Tuning a helical minibinder against a bacterial DUF721 protein

A lone phenylalanine, on a loop near the N-terminus, is the only aromatic residue at this site on a bacterial DUF721 domain-containing protein. Beyond it lie leucine-rich helices and the edge of a sheet. The binder has 63 residues, arranged as two helices joined by a loop.

Target sequence: MKRKKFSIKPSQIPDIKTVLNETLKGSSLRLLLNKGVIINLFNEIINSLNPIFNSTVKVEDLNLKTKIIVVNVKNSTVKNEIFMYRSYIMNMINEKAGKKVINKIIFK

Starting binder: MSEEKRRERRELERMIRKAERIIRSLKNFVENVTGPRLKRKIRRSIRKHERVLELAKRALEAV

Predicted structure:
């Protein structure tokens, strides 16, 4: 969008700062960032198990209320292999997070 | 007056840096997931915060 040249008057700045603060600290943003942290932990843990997992195993979604992470694995051999680590992966995520954030991994 | 404007500029600059950090985090996050619903949520948040960043930069010009 190239809409430019609207100018902000100095009298508008206090109201604009209020809108900016509300946007930057929104609860929906915190939810997304929390998911991102947990998904990064998942990726770090599977990389430490076998670096090949990172190219084949991809996180589809994470539901923080149900604590279920959904993972796509395009290779059936890799899927069988990583499935054997499912409890280890969950335990490591929860340990690093300092609380129980995952209680089930769904491999698709 | 000058001191008040300096404080106001620092506050806007702080908001700009925060928006920039948020956008970087969300852009990295979207590359680490494959689900289309989650990707759409992340992309909407990126666009929202890009608009916030632009507004903050224009407000800084007005100080």
């Amino acid at each position: 969008m190239k809409r430019k040249k609207f100018s902000i008057k100095p009298s508008q700045i206090p109201d604009i700062k209020t809108v900016l603060n509300e946007t930057l600290k929104g609860s929906s943003l915190r939810l997304l960032l929390n998911k991102g942290v947990i998904i990064n932990l998942f990726n770090e843990i599977i990389n430490s198990l076998n670096p090949i997992f990172n190219s084949t195993v991809k996180v589809e979604d994470l539901n923080l209320k149900t604590k279920i992470i959904v993972v796509n694995v395009k290779n059936s051999t890799v899927k069988n292999e990583i499935f054997m680590y499912r409890s280890y992966i969950m335990n490591m995520i929860n340990e690093k997070a300092g609380k129980k954030v995952i209680n089930k991994i769904i491999f698709k | 007056m000058s001191e008040e404007k300096r404080r106001e500029r620092r506050e806007l600059e702080r908001m700009i840096r925060k928006a920039e950090r948020i956008i970087r985090s969300l852009k990295n996050f979207v590359e680490n997931v494959t689900g289309p619903r989650l990707k759409r949520k992340i992309r909407r948040s990126i666009r929202k915060h890009e608009r916030v960043l632009e507004l903050a930069k224009r407000a800084l010009e007005a100080v």

All structures and outcomes here are computed predictions of the interface, not measurements. Each candidate is compared with the parent sequence, meaning the best design up to that point.

The first candidate combines M15D, T34Y, A62M and V63M. In the parent sequence, helix 1's M15 lies against target K17, L20 and L24, while loop residue T34 touches target K58 and hydrogen-bonds to V59 and N72. At the binder's C-terminus, A62 meets target I8 and V63 grazes I13. The candidate is expected to be a weaker binder. The new methionines add contact with target K9, P10 and I13, but Y34 keeps only the backbone bond to V59 and the K58 contact, and binder E11 loses its salt bridge to target K17. Removing threonine's hydroxyl and putting a charge beside leucines are both plausible costs.

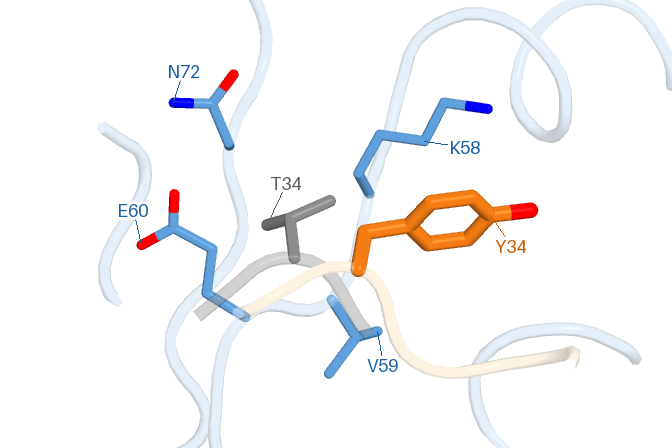
T34Y near target K58, V59, E60 and N72, with the old side chain gray, the new one orange and target residues blue. Each close-up shows one of several predicted models, with close polar atoms joined by dashes; the text goes by what most predictions agree on, which may be fewer bonds.

Next come E11Q, M15L, L26M and V52M. Binder E11 pairs with target K17, M15 covers K17, L20 and L24, L26 sits among target L29, L32 and L33, and helix 2's V52 meets L20, T23 and L24. Together the swaps are predicted to impair binding severely. No reliable pose emerges, so we cannot tell whether the missing charge or the reshaped hydrophobic face is responsible.

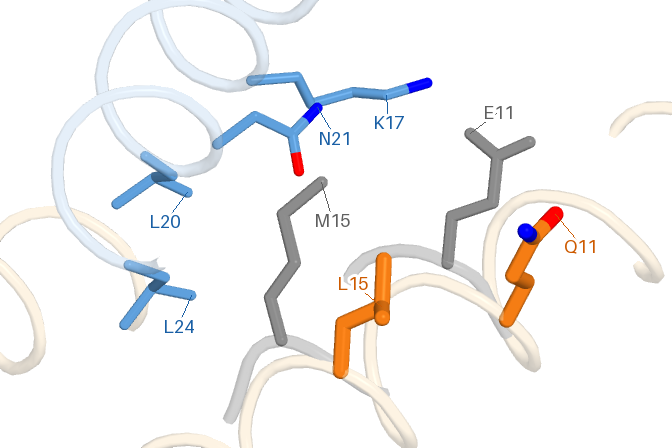
M15L and E11Q laid onto the parent's pose, near target K17, L20, N21 and L24.

A19L changes a helix 1 alanine that only brushes target L24. This swap is predicted to improve binding. The leucine now rests against L24, probably filling hydrophobic space that a methyl group cannot reach. Binder A56 and A59 also pick up target I16, although a few contacts fade, including R58 with target F6. A19L joins the parent sequence.

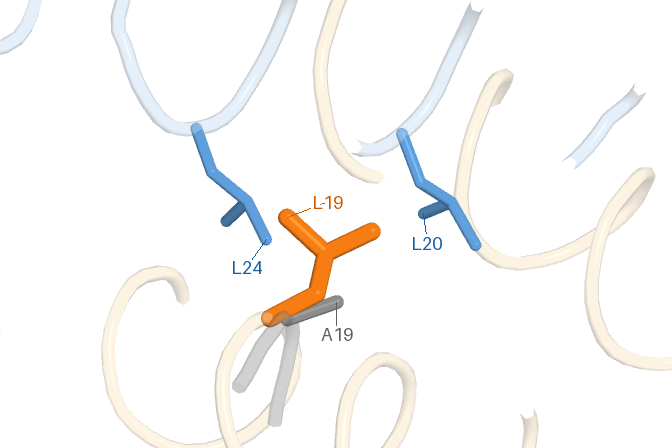
A19L beside target L20 and L24.

Another candidate carries I22A, L26F, F29L and L38I. On helix 1, I22 touches target L29, L26 touches L33, and F29 spreads over L32, K35, G36 and I39; on helix 2, L38 meets target D61. A weaker binder is expected. F26 reaches target L29 and L32 as well as L33, and A22 and I38 keep their partners, but the leucine at 29 covers only G36 and I39, and binder T34 loses its bond to target N72. Repacking this stretch may disturb the neighbouring loop, though no single swap can be blamed.

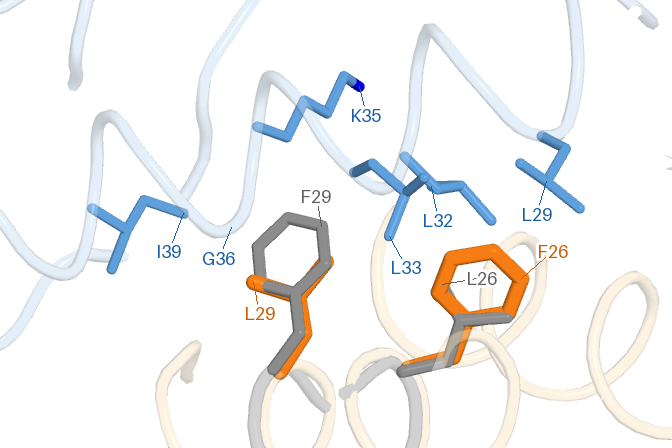
F29L and L26F against target L29, L32, L33, K35, G36 and I39.

K41S shortens a helix 2 lysine that makes only glancing contact with target L32. Predicted binding is essentially unchanged. The serine is just as marginal, which suggests the lysine contributes little, and the parent sequence stays as it is.

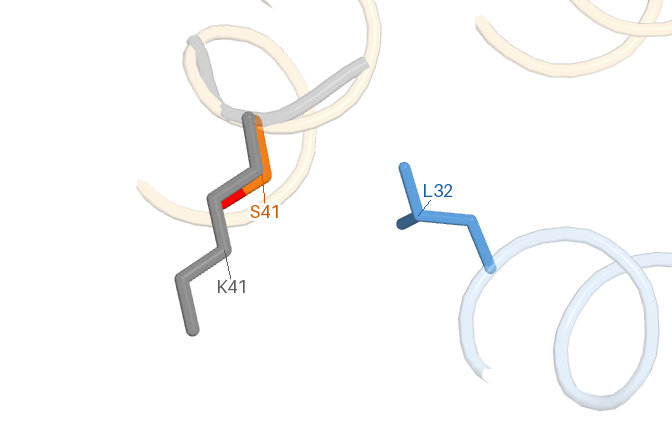
K41S near target L32.

Its neighbour I42 also just skims target L32, and the next swap is I42T. The result is expected to be a much weaker binder, with no dependable pose. So slight a contact does not explain this. Isoleucine may help hold the binder's helices together near the loop, a job that polar threonine would do poorly.

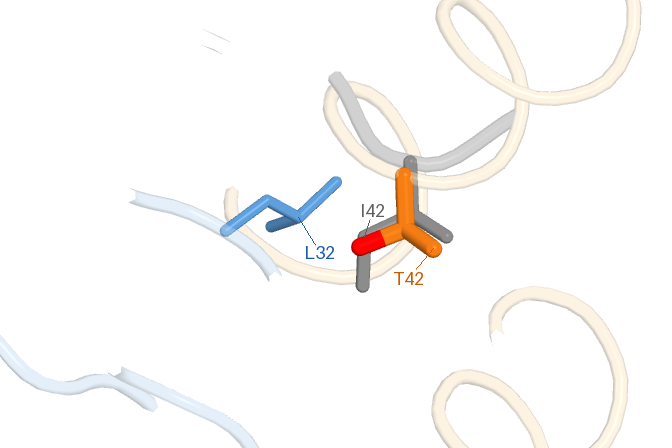
I42T near target L32.

M15W, T34M, L38H and I42A arrive together. Here M15 lies on target K17, L20 and N21, T34 touches K58 and bonds to V59 and N72, L38 meets D61, and I42 grazes L32. The set is predicted to impair binding heavily, and the complex has no trustworthy arrangement. Shrinking I42 is a suspect, but so are the bulky tryptophan and the loss of the loop's hydroxyl.

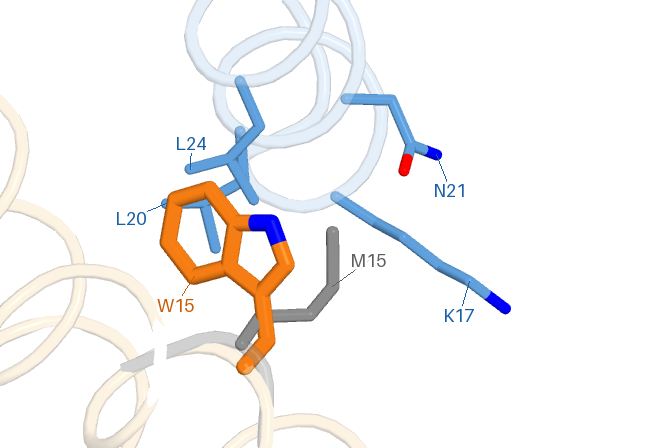
M15W laid onto the parent's pose, near target K17, L20, N21 and L24.

Now take F29L, G35S, H49R and V52A. Binder F29 covers target L32, K35, G36 and I39, and the loop's G35 makes a backbone hydrogen bond with E60. On helix 2, H49 touches target T23 and L29, and V52 touches L20 and T23. This candidate is expected to be a stronger binder. S35 keeps the backbone bond and adds packing on E60, R49 adds a hydrogen bond to the T23 backbone, and binder N28 gains one to target N40. The smaller residues at 29 and 52 retain only L32 and T23, respectively. The new polar contacts may outweigh the lost packing, but the credit belongs to the set, especially as F29L also appears in an earlier unsuccessful candidate. All four swaps are carried forward.

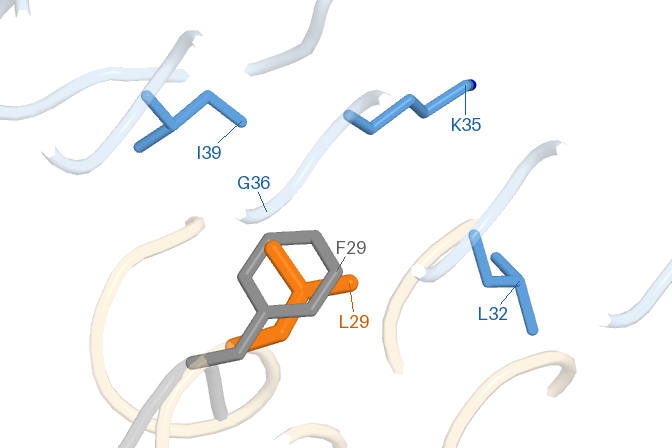
F29L near target L32, K35, G36 and I39.

A59Q alters a helix 2 alanine resting on target I16. It makes no real difference to predicted binding. Glutamine keeps that contact, perhaps through its methylene groups, without finding another partner.

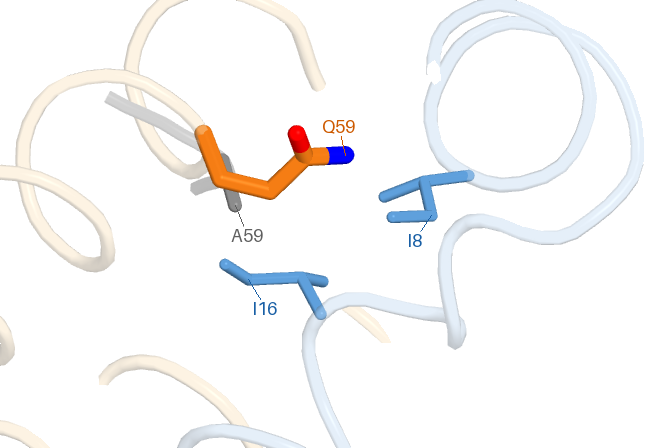
A59Q near target I8 and I16.

I42E replaces the isoleucine that, in the current parent sequence, sits firmly against target L32. The swap is predicted to impair binding drastically, leaving no credible pose. A carboxylate is costly to bury, and together with the threonine result this suggests that position 42 needs a hydrophobic side chain.

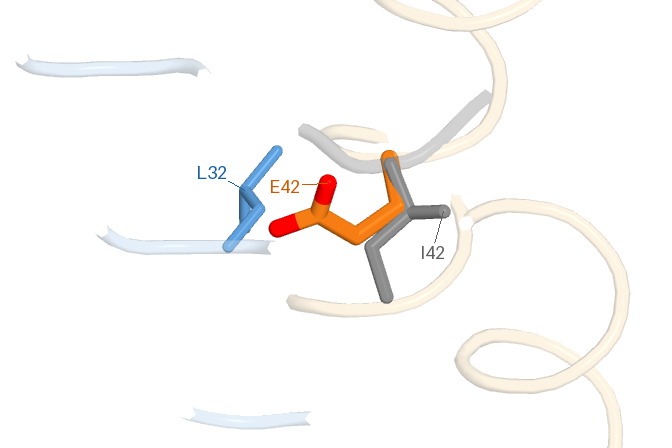
I42E laid onto the parent's pose, beside target L32.

With S25D, the change falls on a helix 1 serine that scarcely reaches target L33. The candidate is expected to bind about as well as the parent sequence. Aspartate stays equally peripheral, so its charge probably remains in water.

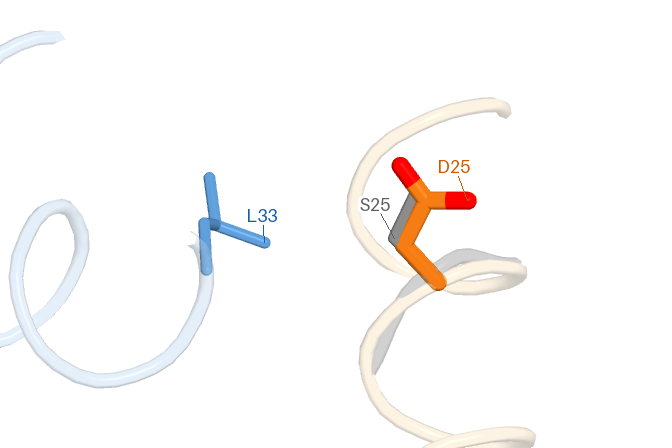
S25D near target L33.

The next combination is M15V, L38V, R58Q and A62V. M15 contacts target K17, L20 and L24, L38 contacts D61, and both R58 and A62 lie against I8. A far weaker binder is expected, and no pose can be trusted. Three valines, which suit helices less well than the residues they replace, might strain the fold, but there are no contacts to test that idea against.

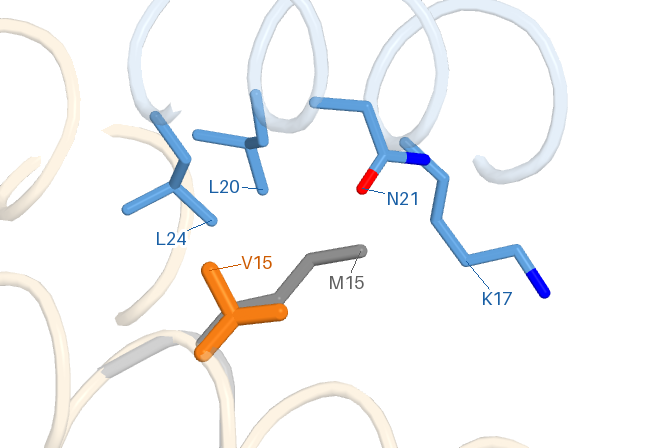
M15V laid onto the parent's pose, near target K17, L20, N21 and L24.

M15I changes the same methionine on its own, again starting from contacts with target K17, L20 and L24. Predicted binding holds steady. Isoleucine gives up K17 but keeps both leucines, and binder L55 picks up L20. A branched hydrophobic residue evidently can serve here, so branching at 15 alone is unlikely to explain the previous result.

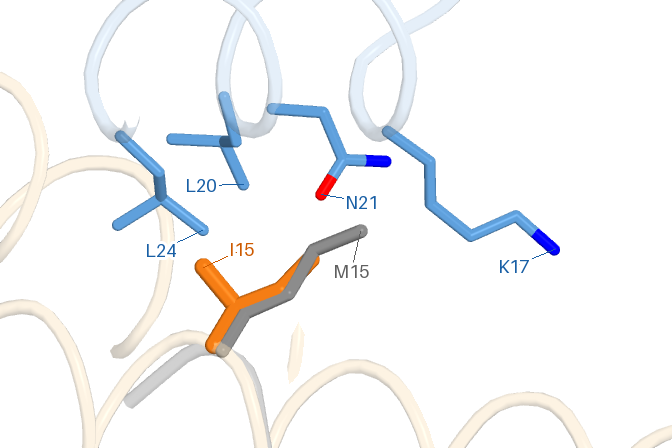
M15I near target K17, L20, N21 and L24.

M15I then appears alongside L38F, K41S and I42V. Besides M15's contacts with target K17, L20 and L24, the parent sequence has L38 on D61, K41 just brushing L32, and I42 firmly on L32. The group is predicted neither to improve nor to impair binding. F38 extends to target K35 and I39, V42 draws back from L32, and I15 and S41 behave as before. Gains and losses may cancel. Valine is about the size of threonine, so its acceptance at 42, at least in this company, points to polarity as threonine's problem.

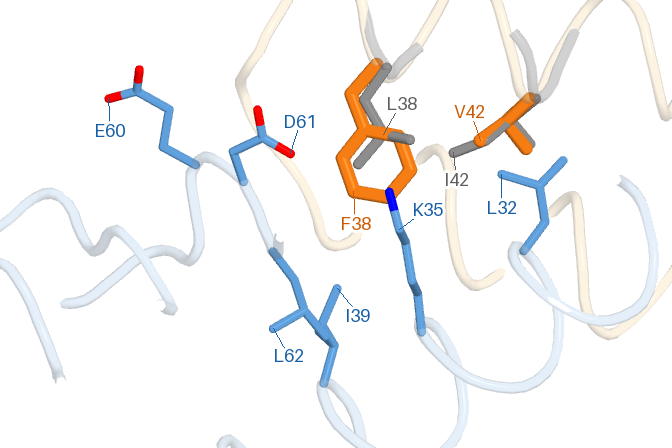
L38F and I42V near target L32, K35, I39, E60, D61 and L62.

Consider V30H, K41S, R58A and E61A. Binder V30 and E61 have no lasting target partner, K41 grazes target L32, and R58 leans on I8. The expected binding strength is about the same. A58 nearly loses I8, while the other positions remain marginal or out of contact, so the arginine's packing seems dispensable.

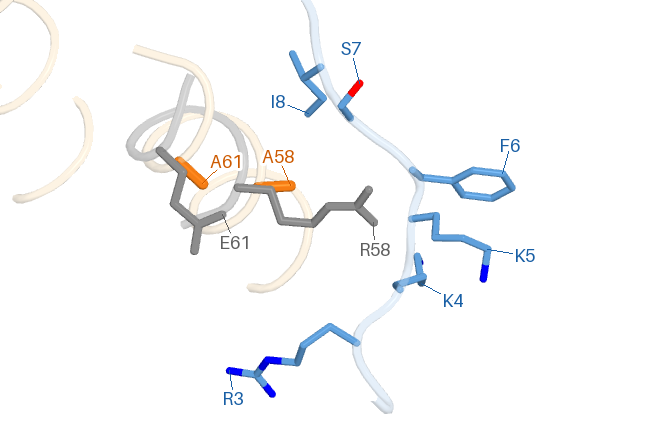
R58A and E61A near target R3, K4, K5, F6, S7 and I8.

K57Q removes a charge from a helix 2 position with no consistent target contact. The prediction shows no appreciable change in binding. Glutamine finds no partner either, as one would expect for a side chain that probably faces solvent.

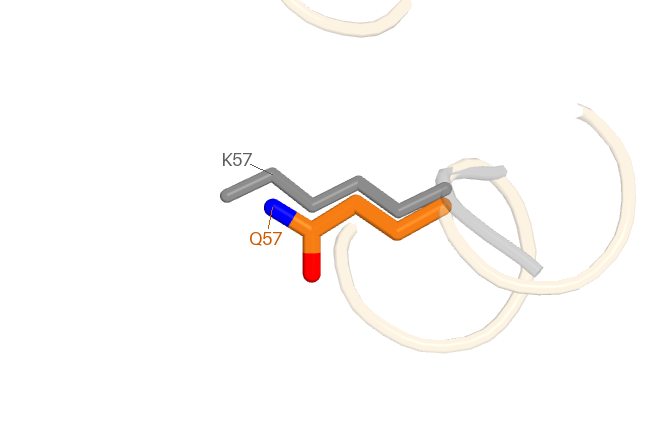
K57Q, with no target residue close enough to be drawn.

L12Y puts an aromatic ring where a helix 1 leucine touches target K17. This candidate is expected to be a comparable binder. Tyrosine keeps K17 and reaches target L20, as does binder L55. The contacts do not explain why the extra packing brings no gain.

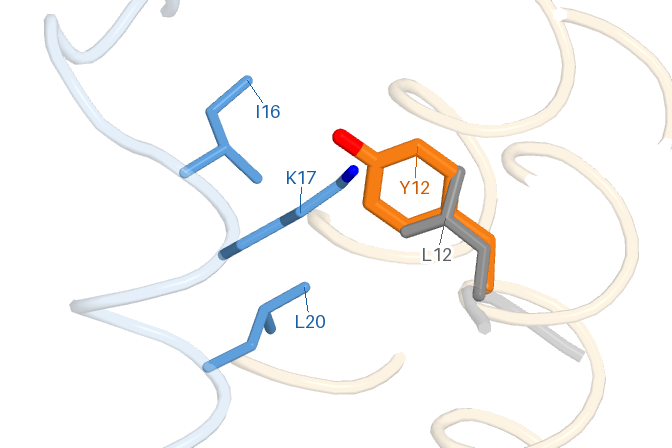
L12Y near target I16, K17 and L20.

In I22E, the residue replaced is the helix 1 isoleucine lying against target L29. The swap is predicted to impair binding. Glutamate still touches L29, but binder M15 and K18 lose target L24, and R49 loses its bond to the T23 backbone. New contacts appear, including binder K48 with the K25 backbone, yet a charge among the target's leucines probably unsettles the patch more than they can offset.

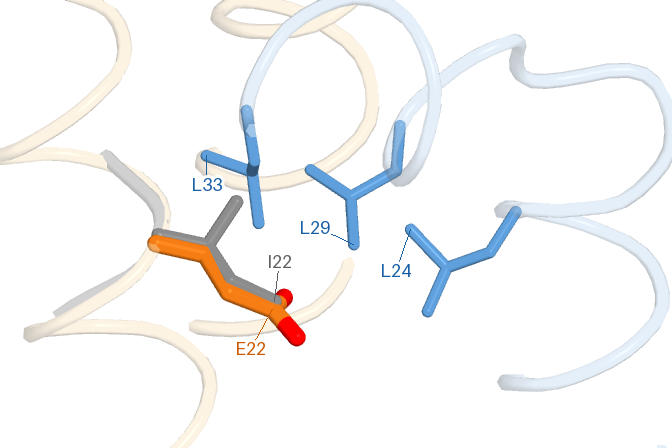
I22E near target L24, L29 and L33.

T34R, R49W, R58N and A59W form another set. T34 hydrogen-bonds to target V59 and N72, R49 bonds to the T23 backbone and touches T23 and L29, R58 meets I8, and A59 meets I16. The candidate is expected to be a much weaker binder. With no convincing pose, the cause is uncertain, though it replaces two hydrogen-bonding residues and introduces two large rings.

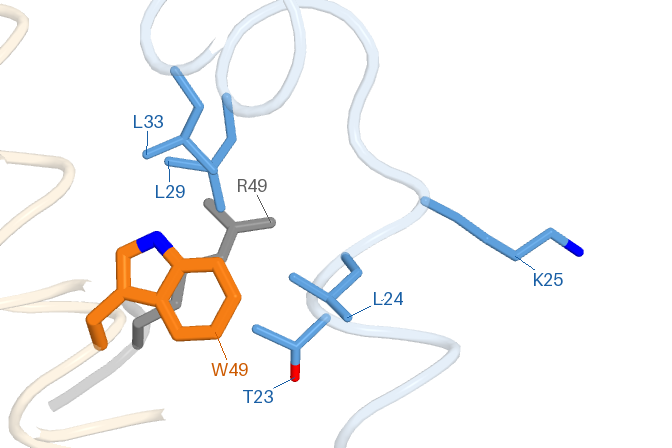
R49W laid onto the parent's pose, near target T23, L24, K25, L29 and L33.

The best design overall carries A19L, F29L, G35S, H49R and V52A. It is expected to be a much stronger binder than the starting design, and its interface is predicted with confidence.

Final binder: MSEEKRRERRELERMIRKLERIIRSLKNLVENVTSPRLKRKIRRSIRKRERALELAKRALEAV

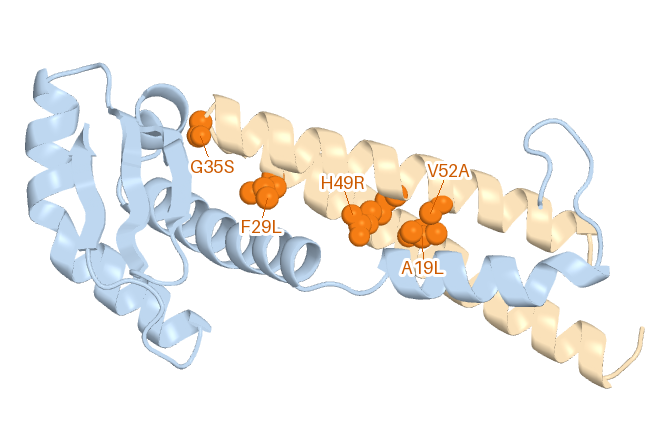
The final complex, with the target pale blue, the binder pale orange and side chains that differ from the start as orange spheres.

The predictions favor hydrophobic cover over the target's L20, L24, L29, L32 and L33. On the binder, that means methionine or isoleucine at 15, leucine at 19, isoleucine at 22, leucines at 26 and 29, and isoleucine or possibly valine at 42. Position 19 gives the clearest single gain, while 42 is far more sensitive than its modest contact suggests.

Around that core, the predictions favor a loop hydrogen-bonded to the target's strands, with binder T34 on V59 and N72 and S35 on E60, plus R49 bonded to the target's T23 backbone and E11 paired with target K17. Small A52 belongs to the favored set too. Support for these is less direct, since they change only in combinations. Binder positions 12, 25, 41, 57 and 59 accept the single swaps tried without benefit. For predicted binding, avoid glutamate at 22 and polar or charged residues at 42, and be wary of replacing T34, as every candidate that does so fares worse.